The target was the regulator of nucleoside diphosphate kinase from Verrucomicrobiota, possibly a single domain of it: MPTTLSPLYITRNDHTQLRLLVSALSPSGGSATIDRLRGELDRATVIDPAALPADIVSLGAHVKIEDLYTGEIEEYQLTLPEQADIGAGRLSILTPVGTALIGYRTGDIVEWPTPGGIRRLKIHAVTPRAAAAAASPHPKPARV

The starting design was an 85-residue minibinder: SKEEMKEVKKLIKEFGGNLSDSGKKVVEKLFEIALKNLDEVKEKGMTPQKIIELNEDLLKDYSDEEKKLIKITFATIWDNLPVFQ

Folding the sequences together gives this model.
């Protein structure tokens, strides 16, 4: 067996939505962030949403992460750019950190370059929005 | 600041590939406004959506498709500018 990269799983719905986003913002490439996301979409195993393991990061998921350099632990909801608000804990998929998280699972360590070097984040916990909605039988009037 | 606007213009090249020239100028103007008022933006925790809401007149003559592209481009660049994080 060759040395393997961590498996990357993206739901069919997210894969379609993220392809449209990439096409809208940088159809010909040249963006480091978008080129990374495009590469992840190309190599991802595309699965049905109902088959997605609960510990894999998807759009709308809540993710607990540790910065392995500082030891800081933070929680974010991974969102589309127009829904992002870092002060409210909503992290855009189209940031270096957001792009690095999609499709990975609890226990994975993801990396991205910064001017200060390679940063490493460990994924401690994932709560997917679809799994949270499926587990909650009482309806809420405004959202989730 | 001229350094921050240089970074904005770089990011417009990166994320704004489907914008018209006039749409790119609207994005630049929105950032000029946000940066001119940076102290208030940071103090109130303002979002790119709030900046657009307060400046909707800049978008009034664009189609719904072009407005959407301006908004998502502005938000994407905002999320990648350290000064707003």
């Amino acid at each position: 067996m060759p040395t393997t990269l961590s498996p990357l799983y993206i739901t069919r719905n997210d894969h379609t939505q993220l392809r449209l986003l990439v096409s809208a913002l940088s159809p010909s490439g040249g963006s480091a962030t978008i080129d990374r996301l495009r590469g992840e979409l190309d190599r991802a195993t595309v699965i049905d949403p109902a088959a997605l393991p609960a510990d894999i990061v998807s759009l709308g998921a809540h993710v607990k992460i540790e910065d392995l350099y500082t030891g800081e632990i933070e929680e974010y909801q991974l969102t589309l750019p127009e829904q992002a608000d870092i002060g409210a804990g909503r992290l855009s998929i189209l940031t270096p950190v957001g792009t690095a998280l999609i499709g990975y699972r609890t226990g994975d360590i993801v990396e991205w370059p910064t001017p200060g070097g390679i940063r490493r984040l460990k994924i401690h916990a994932v709560t997917p929005r679809a799994a949270a909605a499926a587990a909650s039988p009482h309806p809420k009037p405004a959202r989730v | 600041s001229k350094e921050e606007m240089k970074e904005v213009k770089k990011l417009i090249k990166e994320f704004g590939g489907n914008l018209s020239d006039s749409g790119k100028k609207v994005v630049e103007k929105l950032f000029e406004i946000a940066l001119k008022n940076l102290d208030e933006v940071k103090e109130k925790g303002m979002t790119p959506q709030k900046i657009i809401e307060l400046n909707e007149d800049l978008l009034k003559d664009y189609s719904d498709e072009e407005k959407k592209l301006i908004k998502i481009t502005f938000a994407t660049i905002w999320d990648n500018l350290p000064v707003f994080q």

The site on the target combined nonpolar side chains, including Leu21, Leu25, Ile34, Pro81 and Leu94, with polar ones such as Ser31, Thr33, Glu82 and Ser92. The binder met it with helices 1, 3 and 4 and nearby loops. All structures and binding outcomes here were computational estimates, and none was measured. Each mutant was made from, and compared with, the best design at that point, called the parent.

The first mutation was Glu14Leu, in binder helix 1, where the glutamate lay against target Ser31 and hydrogen-bonded to it. Adding it was predicted to make binding much weaker. The mutant had no reliable placement on the target and was dropped. Leucine's side chain cannot form hydrogen bonds, so it probably made a poor partner for the serine.

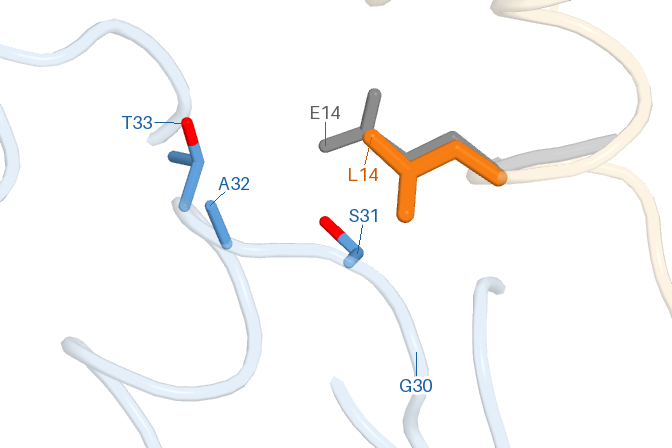
Glu14Leu is overlaid on the parent's pose, with the old side chain in gray, the new one in orange and target Gly30, Ser31, Ala32 and Thr33 in blue. Only one of the repeated predictions is pictured each time, with dashes for its possible hydrogen bonds; the discussion ignores those that don't recur across predictions.

Next door, Phe15Tyr added a hydroxyl to a ring that rested on target Ile34. It had essentially no effect on predicted binding, and the parent stayed. Tyr15 kept the Ile34 contact and also touched and hydrogen-bonded to target Ser31, but binder Glu14 lost its own bond to that serine. One hydrogen bond had apparently been traded for another.

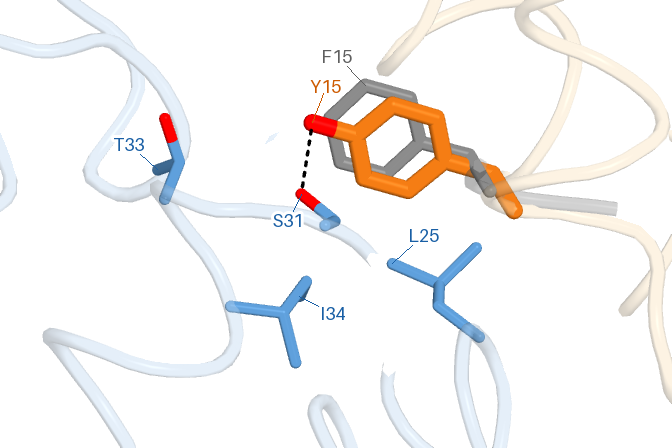
Phe15Tyr is shown with target Leu25, Ser31, Thr33 and Ile34.

Asn80Gln lengthened a helix 4 side chain that hydrogen-bonded to the backbone of target Leu94. The prediction marked this mutant as a far poorer binder, with no dependable pose, and it was discarded. Because the amide survived and only a methylene was added, the backbone bond probably depended on precise reach.

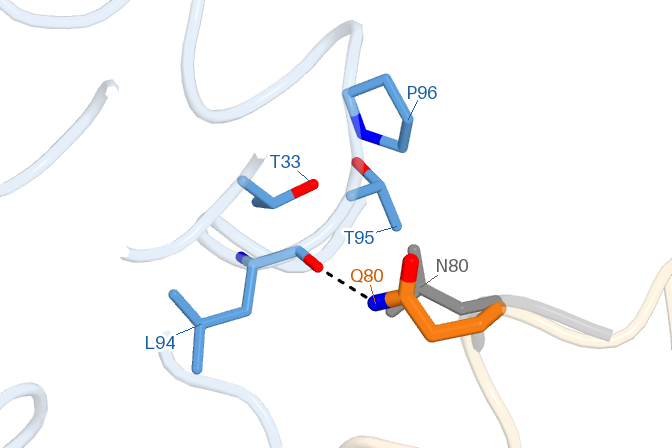
Asn80Gln is shown with target Thr33, Leu94, Thr95 and Pro96.

One mutant combined Ile51Leu, Lys68Tyr and Asn80Met. Ile51 in helix 3 had no lasting target contact, Lys68 in helix 4 grazed target Glu82, and Asn80 made the backbone bond just described. Together they were expected to make binding much weaker, and none was kept. No convincing complex emerged. Loss of the amide was a plausible cause, though the three effects could not be separated.

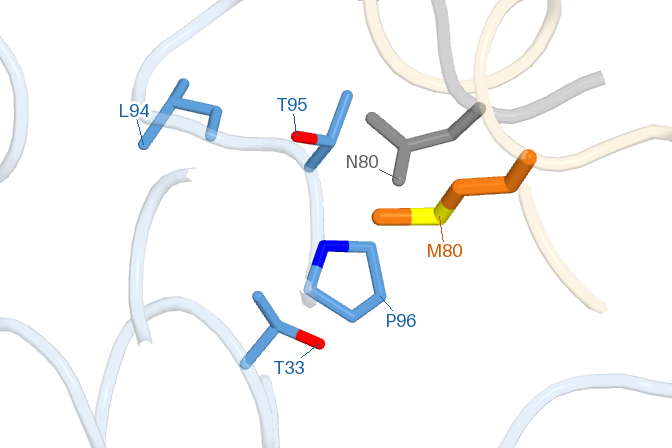
Asn80Met is shown near target Leu94, Thr95 and Pro96.

Phe15Met exchanged the ring on target Ile34 for a flexible, sulfur-containing chain. It left computed binding about the same, so phenylalanine remained. Met15 touched target Ile34 and Ser31, while binder Glu14 again lost its hydrogen bond to Ser31. A sizeable hydrophobic side chain seemed sufficient here, aromatic or not.

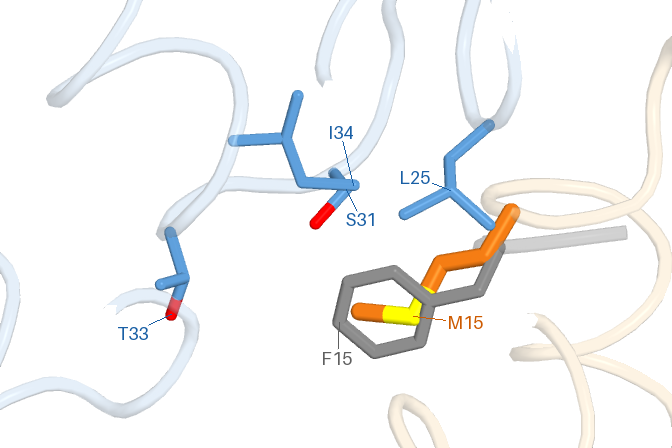
Phe15Met is shown with target Leu25, Ser31, Thr33 and Ile34.

Phe15Asn, Asp79Gly and Asn80Asp changed the binder residues that met target Ile34, Ser92 and the Leu94 backbone, respectively. This mutant was modelled as binding far worse and was set aside without a trustworthy pose. Each mutation had a possible cost: asparagine put a polar group against isoleucine, glycine tends to destabilize helices, and a charged aspartate side chain cannot donate a hydrogen bond as an amide does.

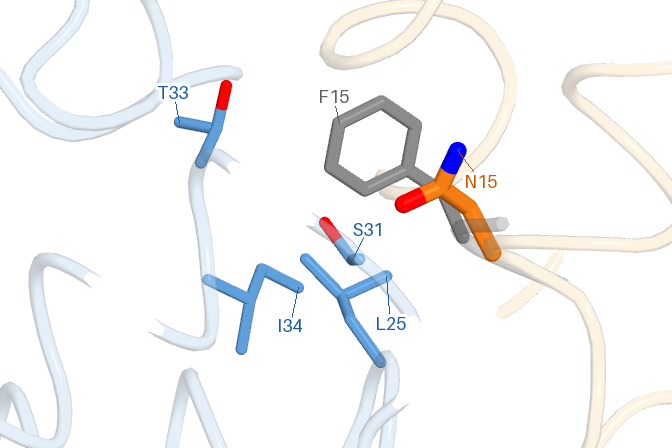
Phe15Asn is overlaid on the parent's pose near target Leu25, Ser31 and Ile34.

Phe15Val, Ile72Asn and Thr76Phe came together. Phe15 covered target Ile34, while on helix 4 Ile72 lay against target Leu21 and Glu82, and Thr76 against target Leu25 and Leu94. Adding the set was predicted to loosen binding greatly, and the parent stood. The mutant's position was uncertain, but valine may have been too short, asparagine too polar or phenylalanine too bulky for these largely nonpolar contacts.

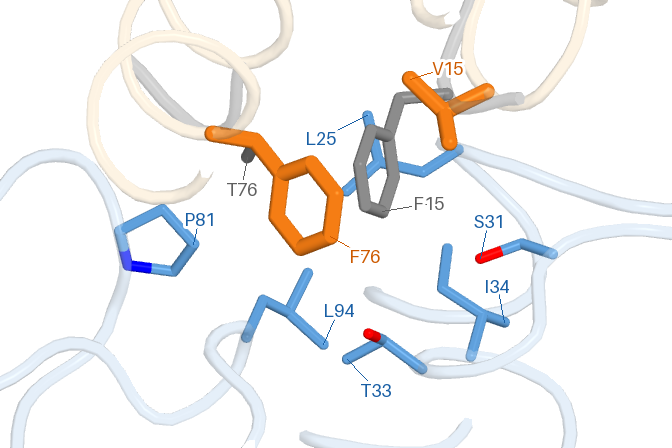
Thr76Phe and Phe15Val are overlaid on the parent's pose near target Leu25, Ile34, Pro81 and Leu94.

Glu14Met, Lys71Glu and Asn80Asp altered the hydrogen-bond partners of target Ser31 and Leu94, plus a helix 4 lysine that brushed target Glu82. The combination sharply weakened predicted binding and was rejected. There was no reliable complex to inspect. Both hydrogen bonds were probably compromised, and the new Glu71 might also have repelled the target's glutamate.

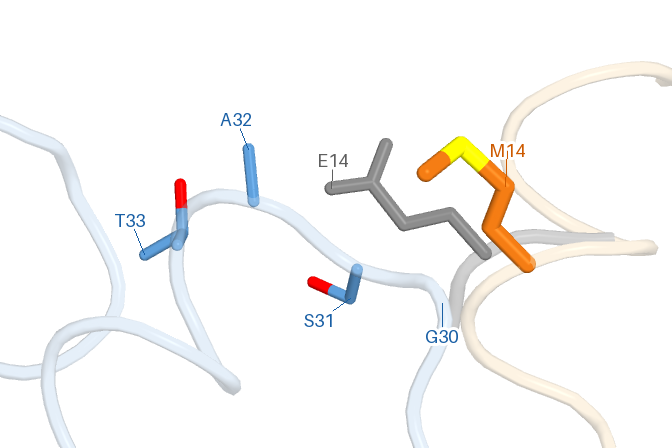
Glu14Met is overlaid on the parent's pose beside target Gly30 through Thr33.

In the mutant with Phe15Lys, Glu53Lys and Thr73Ile, the replaced residues were the ring on target Ile34, a helix 3 glutamate without a steady target partner, and a helix 4 threonine just reaching target Leu25. The calculation rated it a much worse binder, with no settled pose, and it went no further. A charge against Ile34 was a reasonable suspect, although it was never tested alone.

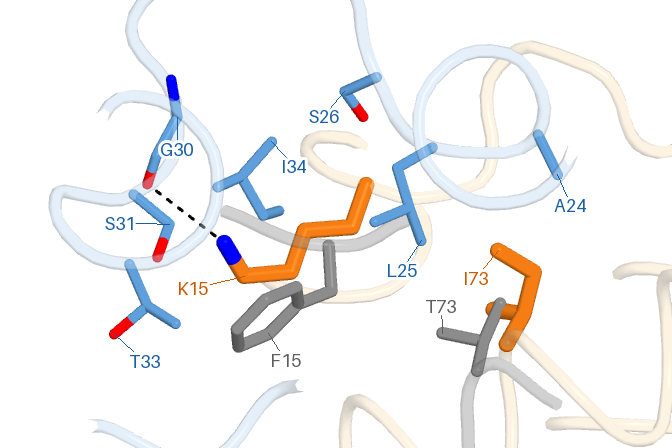
Phe15Lys and Thr73Ile are shown near target Ala24, Leu25, Ser31 and Ile34.

Lys71Glu, Ala75Leu and Thr76Met all fell in helix 4. Lys71 lightly touched target Glu82, Ala75 skimmed target Pro81 and Glu82, and Thr76 sat against target Leu25 and Leu94. Adding them was expected to make binding far weaker, so the parent was retained. The mutant could not be placed with confidence. Enlarging two neighbours may have crowded the interface, or the charge reversal may have interfered.

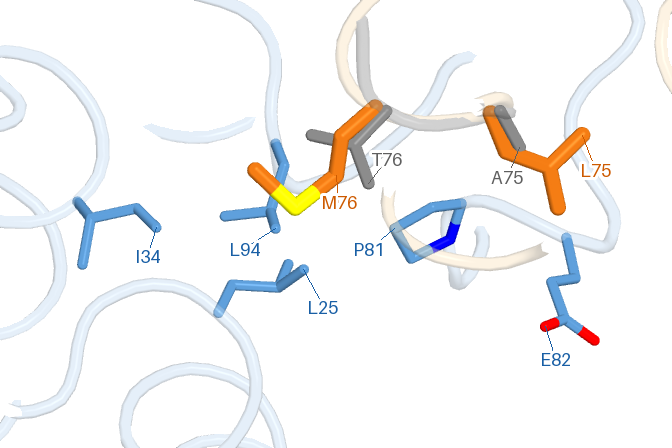
Thr76Met and Ala75Leu are overlaid on the parent's pose near target Leu25, Pro81, Glu82 and Leu94.

Asp79His replaced the helix 4 aspartate that leaned on target Ser92. It improved predicted binding, and this mutant became the parent. His79 kept the Ser92 contact, lay against target Ala84 and hydrogen-bonded to that alanine's backbone. Elsewhere, binder Asn18 gained packing with target Ala24, and binder Ala75 with target Pro81 and Glu82. The imidazole, offering a flat face and a hydrogen-bond donor, probably helped the binder sit more snugly.

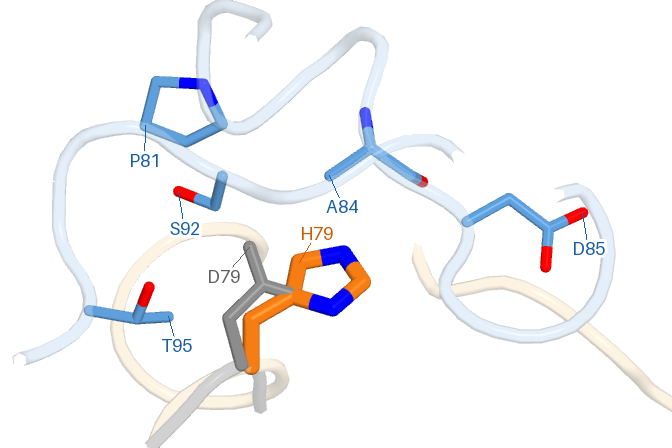
Asp79His is shown with target Pro81, Ala84, Asp85, Ser92 and Thr95.

Asn18His changed the loop after helix 1, where the asparagine hydrogen-bonded to the backbone of target Ser23 and Ala24 and touched target Ala24 and Pro27. The mutant was computed to bind far worse and was abandoned, lacking a credible pose. A ring probably could not reproduce the bonding geometry of the small amide.

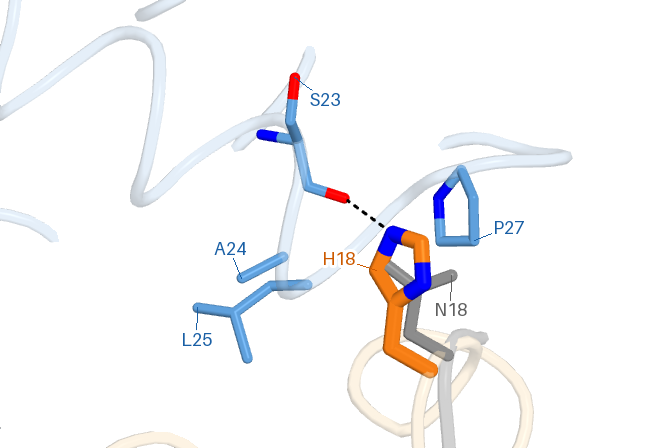
Asn18His is shown with target Ser23, Ala24, Leu25 and Pro27.

Ala75Ile enlarged the helix 4 side chain now resting on target Pro81 and Glu82. Adding it was predicted to make binding tighter, and it joined His79 in the parent. Ile75 touched the same two residues, presumably filling the space over the proline ring and the glutamate's methylenes more fully. The earlier leucine here had a different shape, a different parent and two accompanying mutations, so it had not shown that the position needed to stay small.

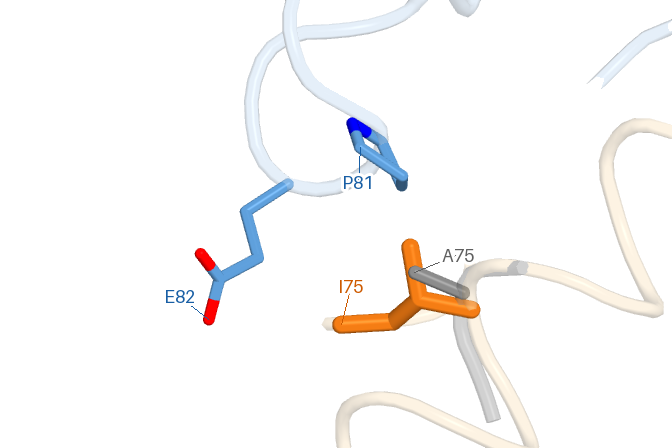
Ala75Ile is shown with target Pro81 and Glu82.

Lys68Tyr was then tried alone, at a helix 4 position with no persistent target contact in this parent. It had no appreciable effect on modelled binding and was not adopted. Tyr68 only grazed target Leu21, Ala24 and Glu82, probably burying too little surface to matter.

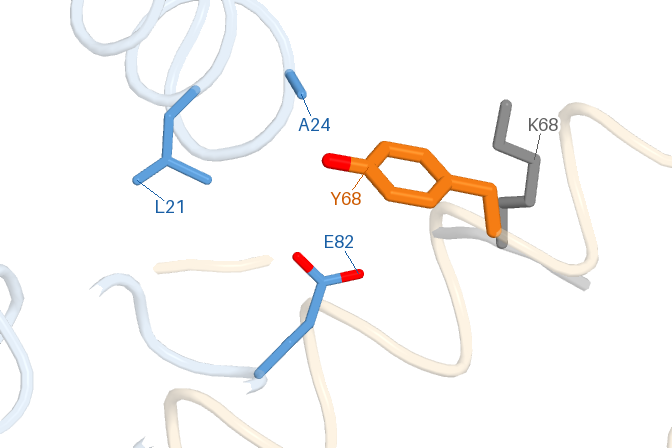
Lys68Tyr is shown with target Leu21, Ala24 and Glu82.

Gly16Gln, Thr73Arg and Gln85Asn were made together. Loop residue Gly16 and helix 4 residue Thr73 both brushed target Leu25, while the binder's terminal Gln85 lay on target Ile86. The prediction was for much worse binding, and the parent was unchanged. No pose was secure enough to reveal why. Larger polar groups may have crowded Leu25, or the loop may have needed glycine's flexibility.

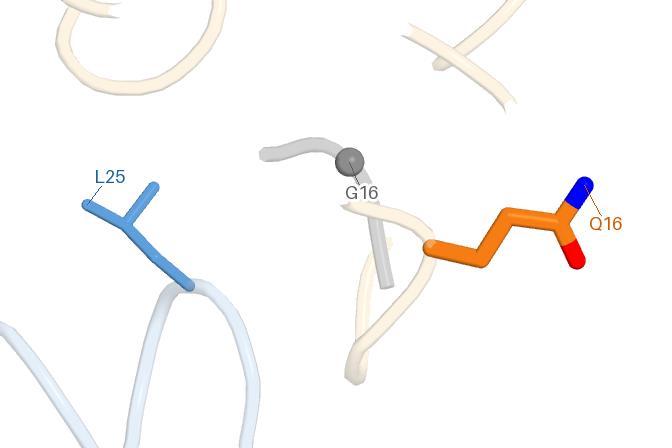
Gly16Gln is shown with target Leu25.

Glu14Leu was repeated in the current parent, where the glutamate touched target Ser31 and hydrogen-bonded to it, to target Thr33 and to the Thr33 backbone. It again greatly weakened predicted binding, gave no reliable placement and was dropped. The gains on helix 4 had apparently not made these polar contacts dispensable.

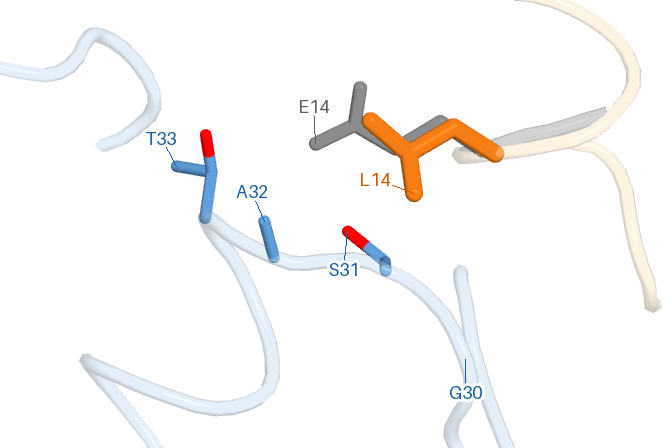
Glu14Leu is overlaid on this parent's pose beside target Gly30 through Thr33.

Another mutant carried Lys6Glu, Asp61Gly and Ile72Leu. Neither Lys6 in helix 1 nor Asp61 in a loop had a steady target contact, whereas Ile72 met target Leu21, Pro81 and Glu82. Adding the three was expected to make binding tighter, and all were kept. Glu6 and Gly61 still lacked stable target partners, while Leu72 held on to target Leu21 and Glu82 and exchanged Pro81 for Leu25. Leucine's branching may have suited the two target leucines, but indirect effects of the other mutations could not be excluded.

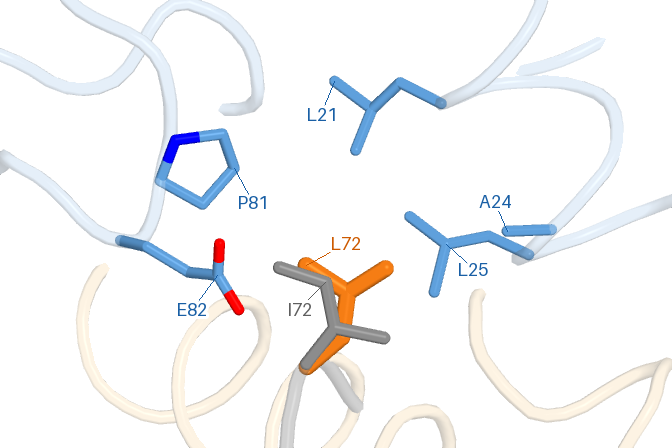
Ile72Leu is shown with target Leu21, Ala24, Leu25, Pro81 and Glu82.

The best design overall carried Lys6Glu, Asp61Gly, Ile72Leu, Ala75Ile and Asp79His, had a confidently modelled interface, and was predicted to bind far better than the start: SKEEMEEVKKLIKEFGGNLSDSGKKVVEKLFEIALKNLDEVKEKGMTPQKIIELNEDLLKGYSDEEKKLIKLTFITIWHNLPVFQ

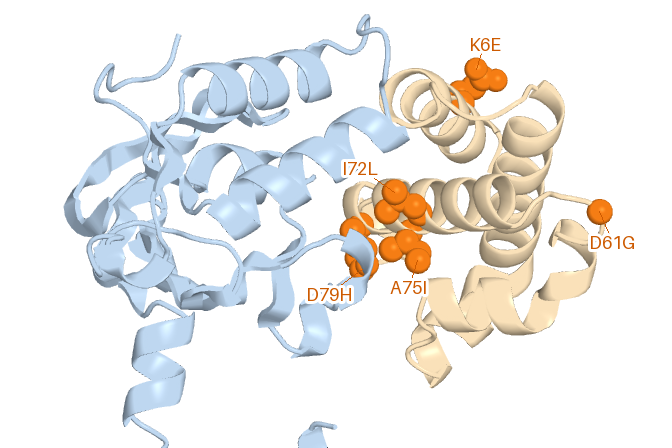
The final complex is shown with the target in pale blue, the binder in pale orange and the side chains that differ from the start as orange spheres.

For this target, the predictions favored precisely placed polar groups on the binder: Glu14 beside target Ser31 and Thr33, Asn18 at the backbone of target Ser23 and Ala24, His79 at that of target Ala84, and Asn80 at that of target Leu94. Binder Gly17 and Gln49 also bonded to the target backbone, at Leu25 and Glu82 respectively, but were never varied.

They also favored well-fitted hydrophobic side chains: phenylalanine, tyrosine or methionine at binder position 15 over target Ile34, isoleucine at 75 over target Pro81 and, less certainly, leucine at 72 against target Leu21 and Leu25. The clearest things to avoid in the binder were leucine at 14, histidine at 18 and even a slightly longer amide at 80. On the weaker evidence of combined mutations, the predictions also disfavored small or charged residues at 15, a polar one at 72 and bulky replacements for Thr76.